# A minibinder against a thioesterase domain-containing protein

A tryptophan on a target strand, met by a binder helix and the binder's tail alike, was the landmark of this site. The target was a thioesterase domain-containing protein, and its partner a 90-residue minibinder. Every structure and every effect on binding here came from a predictive model, with nothing measured at the bench.

Target sequence: MSEPLSEPGPLNQVAQDLGISRTSWGGGKASYALTVTKSHCNKGGVAFGGIHTVLLDMALGGSLVSTLTKSQWCATTSLTTSFISPAYVDETITAYGEVVKRGRNVAHLKGEIRTESGRVVATATGTWAIWEHKPASMG

Starting binder: SSELEAKFRELASQMSAEERNDMMDELMAEVVSGELSPEEKENALKFMIAILEEAKENGEEDEVDIQILLNLPEAMLNGGSPSFSFSDGQ

Predicted structure:
């Protein structure tokens, strides 16, 4: 069997452009945060729902990746987000992702976004497919 | 063609569960490599579907998980482009 990953890879460019940082990673859990700015907001002045979905995709996916070996790879097959409360400019929101069940080739994941005060901003569930032997051409 | 699809099901039925899993890994890697012709990619995706349907018939996987796995090659045959995540990057 290939050895597990010892540390996460770098953040992708989308995450960097949005100001997202990784706050924890490992053991089937991961968390990612951002501080809301006007550039994240919709016309109503609160963080755009797509921002929450990006954070949750990263948190759920990161939680799974933290369990993978170097030869394994995966893809999102579904992600369902429920928006619970708004996030306001200057709030720091953190998405927490967790592996619920990892079968042979499918993982079931969950997550939520909370403010520093503990207020729930959004929740999510999702599924990812897993394969062995990452293609070399995916470099 | 329906003859090719029938041949893929026959080939899948002759594999062990382990051989089918290994073939799925290989086919998926080839599909995402970008090195297959459109016809080769279509055939690889159809073979993946045949393998998954055989696994389903044999009770080798949870039916929910099989359907989740089937959605990928079916979407890609219709022009879909899923997002992939890799162990060394997100």

That tryptophan was the target's Trp73, which shared a hydrophobic surface with Trp131, Pro135 and Met138. The binder approached with its second helix, fourth helix and tail. Each variant carried edits to the best binder so far, the reference, which at first was the starting design.

## The tail and the two contact helices

The Glu60Asp + Asp65Ala + Phe86Leu + Ser87Gly form was predicted to grip the target far less tightly. In the reference, binder Asp65 hydrogen-bonded to target His108, and binder Ser87 to the target backbone at Lys70 and Gln72. Alanine and glycine lacked the side-chain groups for those bonds, a possible cause, but the variant had no reliable pose to inspect.

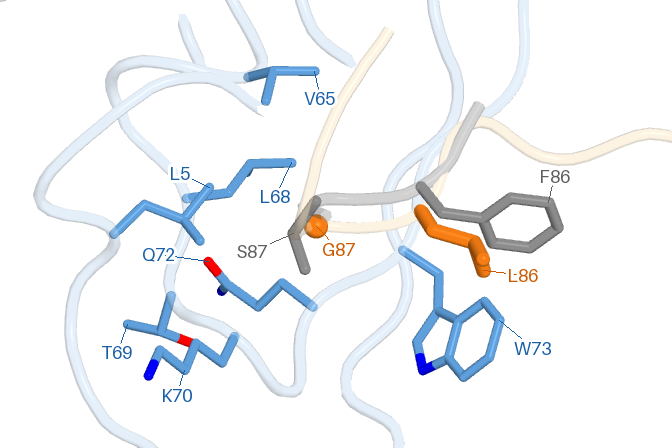
Ser87Gly and Phe86Leu near target Lys70, Gln72 and Trp73, with old side chains gray, new ones orange and target residues blue. In every panel, a dashed line is a polar contact in that particular model; only those that persist from model to model count as bonds in the text.

According to the structural model, Asn21Gly + Asp25Asn + Glu61Pro + Gln90Glu decreased binding. Binder Asn21 had rested against target Arg104. Glycine removed that side chain and may have loosened the helix, though the new placement was too uncertain to tell.

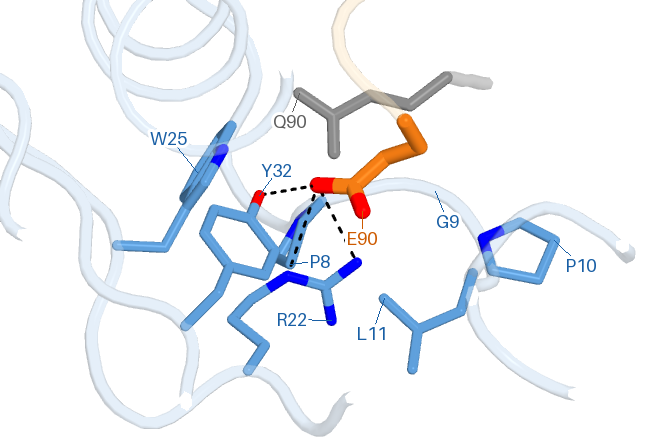
Gln90Glu with target Arg22, Trp25 and Tyr32.

With Asn21Gly + Met28Ile + Ala29Tyr + Gln90Trp, engagement was expected to be severely impaired. Binder Met28 had lain against both target tryptophans, and binder Ala29 against target Pro135. No dependable pose emerged; branched isoleucine and bulky tyrosine perhaps fitted that surface poorly.

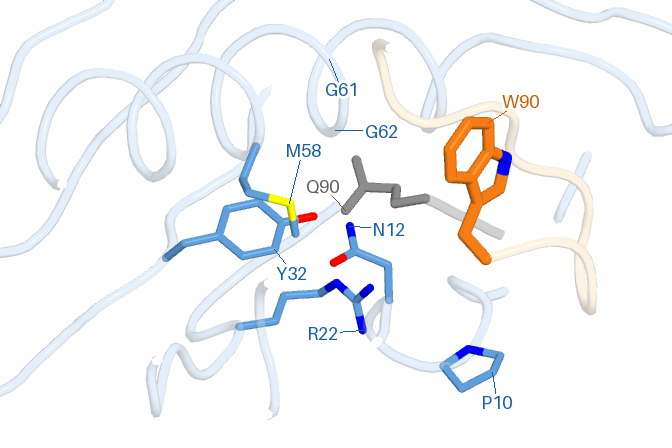
Gln90Trp with target Asn12, Arg22 and Tyr32.

The computed effect of Met28Trp + Glu60Leu + Phe84Tyr on affinity was detrimental. Binder Phe84 had joined Met28 on the target tryptophans and also touched target Ala75. Extra bulk and a hydroxyl may have disturbed this nonpolar cluster, but the variant's own contacts remained unresolved.

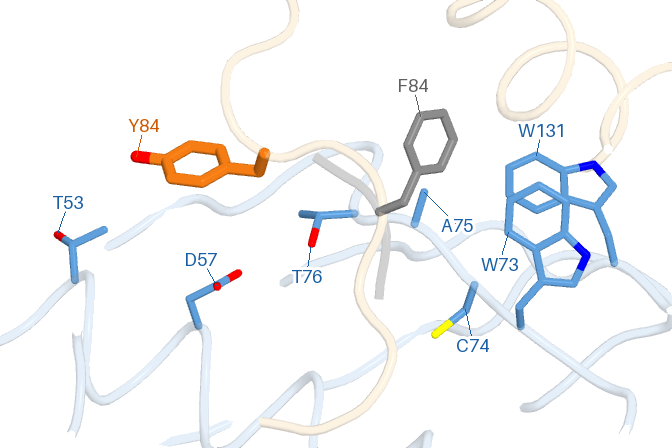
Phe84Tyr, overlaid on the reference pose, with target Trp73, Ala75 and Trp131.

The prediction for Ala29Ile + Val32Ser + Ile68Thr + Ser87Arg came back strongly unfavorable, without a trustworthy pose. Binder Val32 had nestled against target Trp73, Pro135 and Met138, and binder Ile68 against target Thr77, Val106 and Thr127. Making both polar plausibly weakened the packing of both helices.

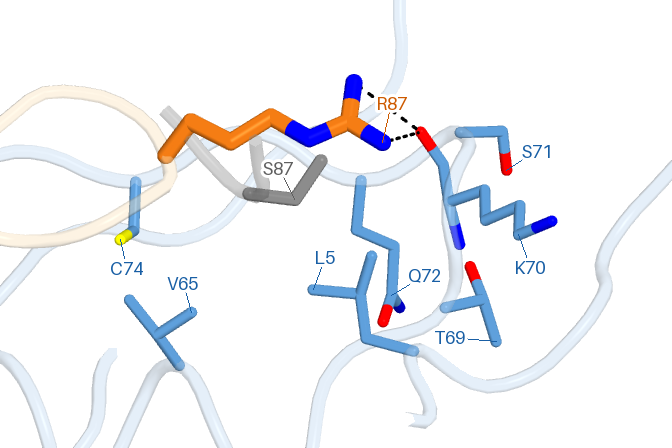
Ser87Arg with target Lys70, Ser71 and Gln72.

The Met28Phe + Ala29Trp + Asp88Gln form was modelled as holding the target much more loosely. Glutamine removed the charge behind binder Asp88's salt bridge to target Lys134, and neighboring rings may have crowded the second helix's contact face. With no settled pose, both explanations stayed tentative.

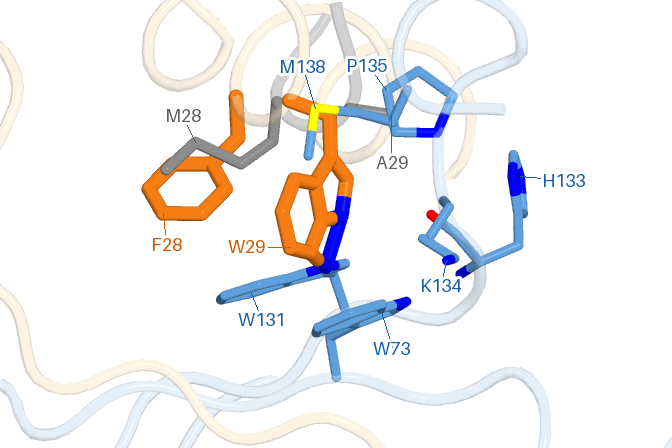
Ala29Trp and Met28Phe with target Trp73, Trp131 and Pro135.

## The polar contacts at Glu132 and His108

In the model, Asp25Glu + Glu61Asp + Phe84Met + Ser87Val sharply reduced binding. Binder Asp25 had hydrogen-bonded to the backbone of target Glu132. Glutamate kept the charge but possibly overreached, while valine lacked the serine's bonding hydroxyl. The variant could not be placed with confidence.

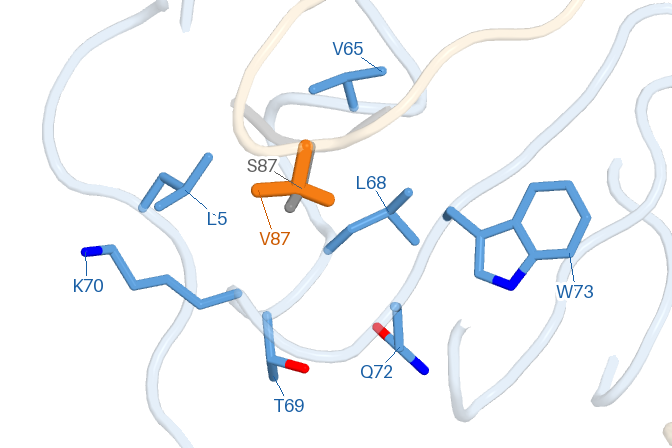
Ser87Val with target Lys70, Gln72 and Trp73.

Once the binder took on Met28His + Asp65Lys + Ser87Ile + Gln90Tyr, its predicted engagement was greatly impaired. Lysine reversed the charge beside target His108, and histidine brought polarity to the position facing the tryptophans. Either could have hurt, and no clear pose separated them.

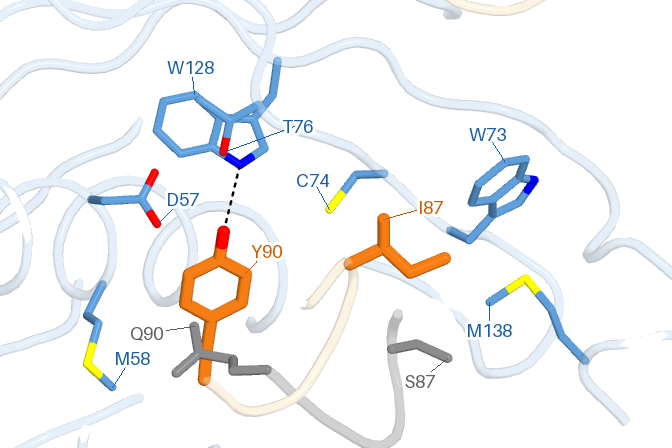
Gln90Tyr and Ser87Ile with target Asp57, Met58 and Trp73.

For Asp65Val + Ser83Leu + Phe86Gln, the expected effect on affinity was harmful. Valine could not hydrogen-bond to target His108, and glutamine replaced a ring that had leaned on target Trp73, Lys134 and Met138. Those were plausible costs, although the new arrangement was uncertain.

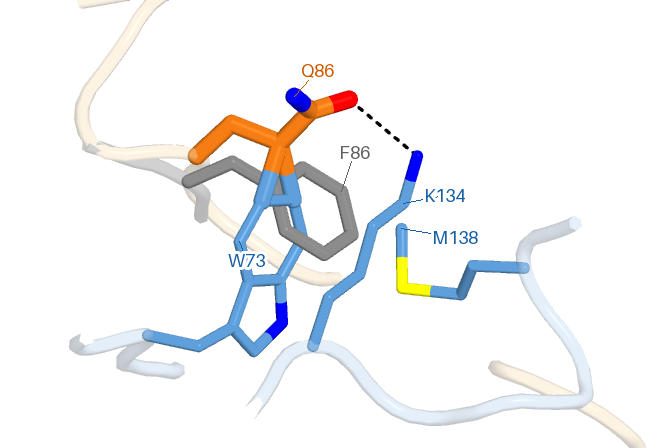
Phe86Gln with target Trp73, Lys134 and Met138.

The computed verdict on Asp25Met + Ile68Val + Phe86Leu was very unfavorable. Methionine gave up the group that had bonded to target Glu132, and the other edits shrank hydrophobic side chains in the interface. Staying nonpolar may not have made up for lost reach, but no reliable pose confirmed this.

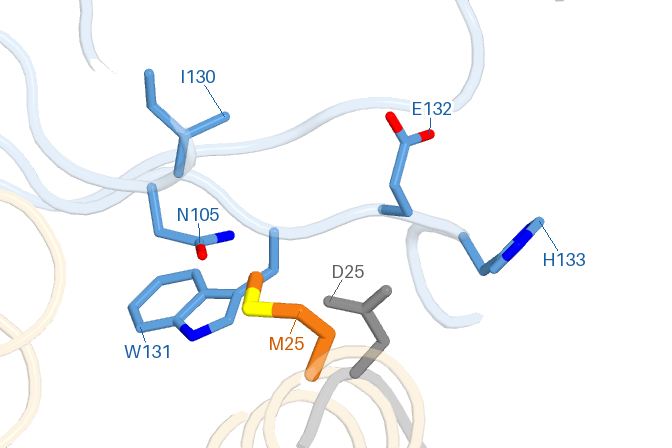
Asp25Met, overlaid on the reference pose, with target Trp131, Glu132 and His133.

## Around Trp73 and Pro135

The Asp25Glu + Met28Ala + Phe86Tyr + Asp88Asn form had a far weaker predicted grip, and its position was undetermined. Alanine was probably too short to span target Trp73 and Trp131 as methionine had, and neutral asparagine could not keep the salt bridge to target Lys134.

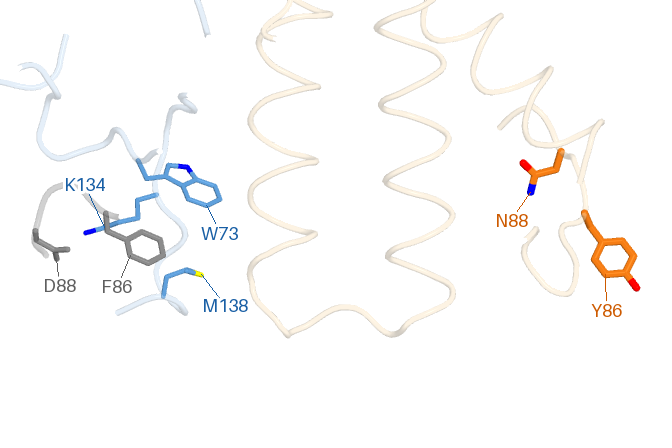
Phe86Tyr and Asp88Asn, overlaid on the reference pose, with target Trp73, Lys134 and Met138.

According to the model, Glu3Pro + Ala29Gly + Ser85Trp + Ser87Pro left binding about the same. Binder position 3 stayed out of the interface, and Gly29 only grazed target Trp73 and Pro135. Binder Ser85 had shared a backbone hydrogen bond with target Cys74, whereas tryptophan lay against target Ala75. Binder Pro87 lost the serine's bonds to target Lys70 and Gln72. Either those tail bonds mattered little or the new packing offset them. The starting design remained the reference.

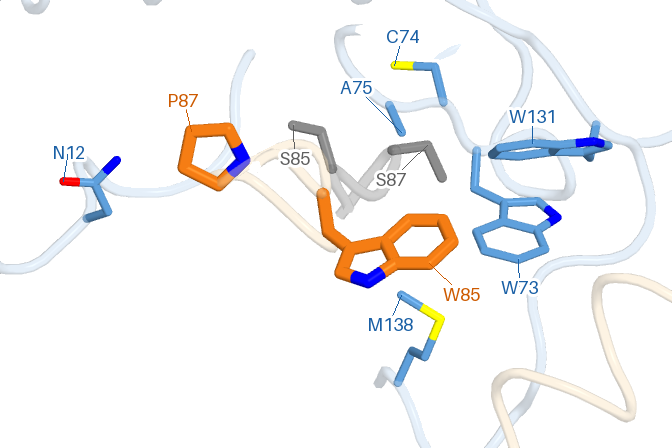
Ser87Pro and Ser85Trp, with the old binder overlaid on the new pose, beside target Trp73, Cys74 and Ala75.

## The Arg104 loop and its neighboring strands

With Asp25Tyr + Ala29Met + Leu69Tyr + Ser87Glu, engagement was expected to suffer badly. Binder Leu69 had sat against target Asn105 and Val106. All the replacements were larger than the contacting residues they displaced, so crowding was a reasonable guess in the absence of a credible pose.

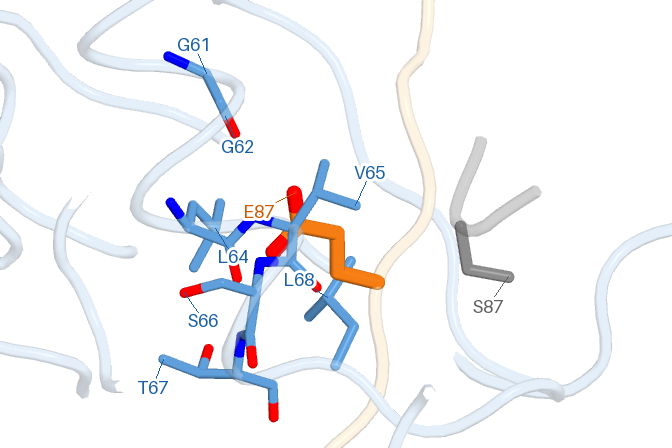
Ser87Glu, overlaid on the reference pose, with target Leu64, Val65 and Leu68.

The modelled effect of Asp25Glu + Glu60Asp + Asp65Gly + Leu69Phe on affinity was heavily detrimental. The aspartates that had bonded to target Glu132 and His108 were both altered, and glycine may also have destabilized the fourth helix. No new contacts could be assigned reliably.

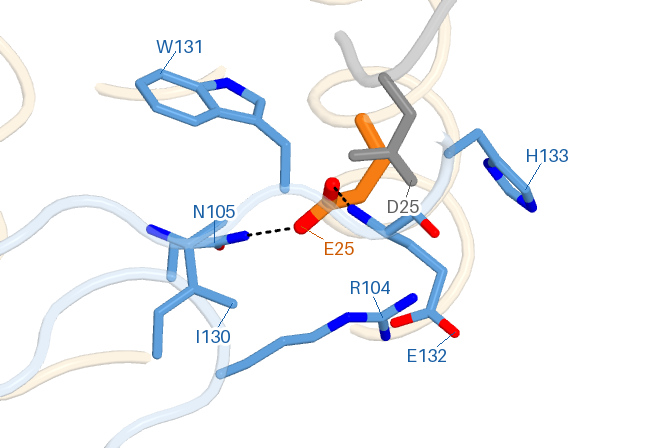
Asp25Glu with target Arg104, Trp131 and Glu132.

The prediction for Asn21Tyr + Met24Lys + Asp25Asn + Glu35Lys came back strongly favorable. Binder Tyr21 kept the contact with target Arg104 and also reached target Glu132, packing against it and forming a hydrogen bond. Binder Met24 had lacked a steady partner, but lysine bonded to target Asn105 and lay against target Trp131. Both new side chains offered a nonpolar body with a polar tip, which seemed to suit this mixed surface.

Binder Asn25 preserved the backbone bond to target Glu132 while removing a negative charge beside that acid. The same edit had appeared in a losing variant, so it was no guarantee of success. Binder Lys35 lost the glutamate's faint touch on target Ser137.

Elsewhere, binder Glu61 gained a bond to target Asn105, and binder Leu69 reached target Trp131 as binder Phe84 left it. The salt bridge from binder Asp88 to target Lys134 disappeared. No edit could take sole credit, and all four were carried into the new reference.

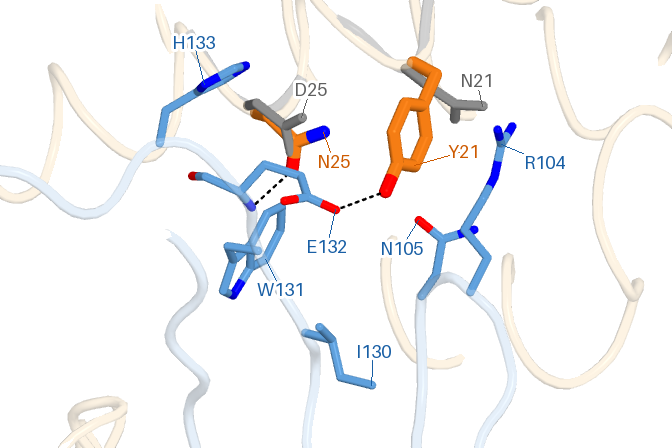
Asp25Asn and Asn21Tyr with target Arg104, Asn105 and Glu132.

The Ser13Ala + Pro73Val + Ser81Thr form of that reference was predicted to grip more tightly, and these edits were kept too. None of these binder positions touched the target steadily before or after, and binder Leu72 lost its contact with target Trp131, so contacts did not explain the gain. Removing a proline may have steadied the fourth helix.

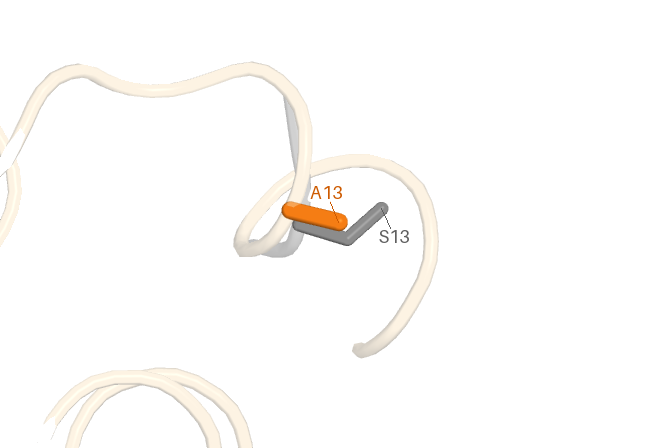
Ser13Ala, with no target residue near enough to be shown.

## The whole interface

The best design combined Ser13Ala + Asn21Tyr + Met24Lys + Asp25Asn + Glu35Lys + Pro73Val + Ser81Thr. Its interface was modelled confidently, and its predicted binding was far better than at the start.

Final binder: SSELEAKFRELAAQMSAEERYDMKNELMAEVVSGKLSPEEKENALKFMIAILEEAKENGEEDEVDIQILLNLVEAMLNGGTPSFSFSDGQ

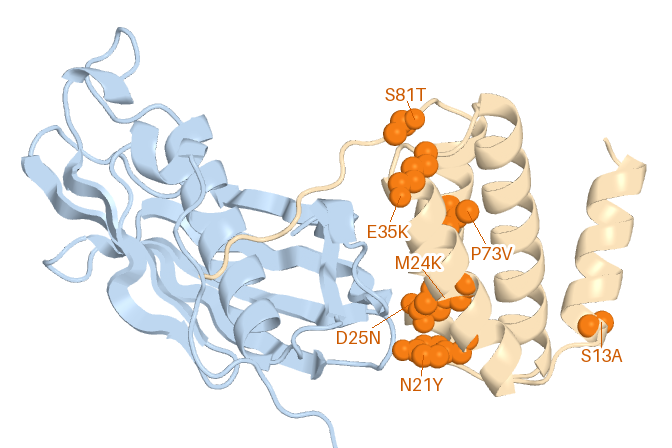
The final complex, with the target pale blue, the binder pale orange and side chains that differ from the start as orange spheres.

So what did this target want? On the binder's second helix, the predictions favored side chains able both to pack and to hydrogen-bond: Tyr21, Lys24 and Asn25, facing target Arg104, Asn105, Trp131 and Glu132. Farther along, they favored flexible Met28, small Ala29 and nonpolar Val32 over the target's tryptophans, Pro135 and Met138.

On the fourth helix, the favored design kept Asp65 for target His108 and aliphatic Ile68 and Leu69 around target Val106. Binder acids met the target's basic edge, with Glu18 and Glu61 pairing with target Arg104, and binder Asp62 with target Lys101. In the tail, Phe84 covered target Ala75 and Phe86 covered target Lys134 and Met138, while the backbone of binder Gly89 and Gln90 bonded to target Tyr32 and Arg22. The tail's original polar contacts looked more negotiable.

The predictions went against variants that enlarged binder position 29, replaced Met28 or Asp65, put longer side chains at 25, or made the hydrophobic contacts smaller or more polar. Since those edits always came with others, each warning rested on a pattern across variants rather than an isolated test.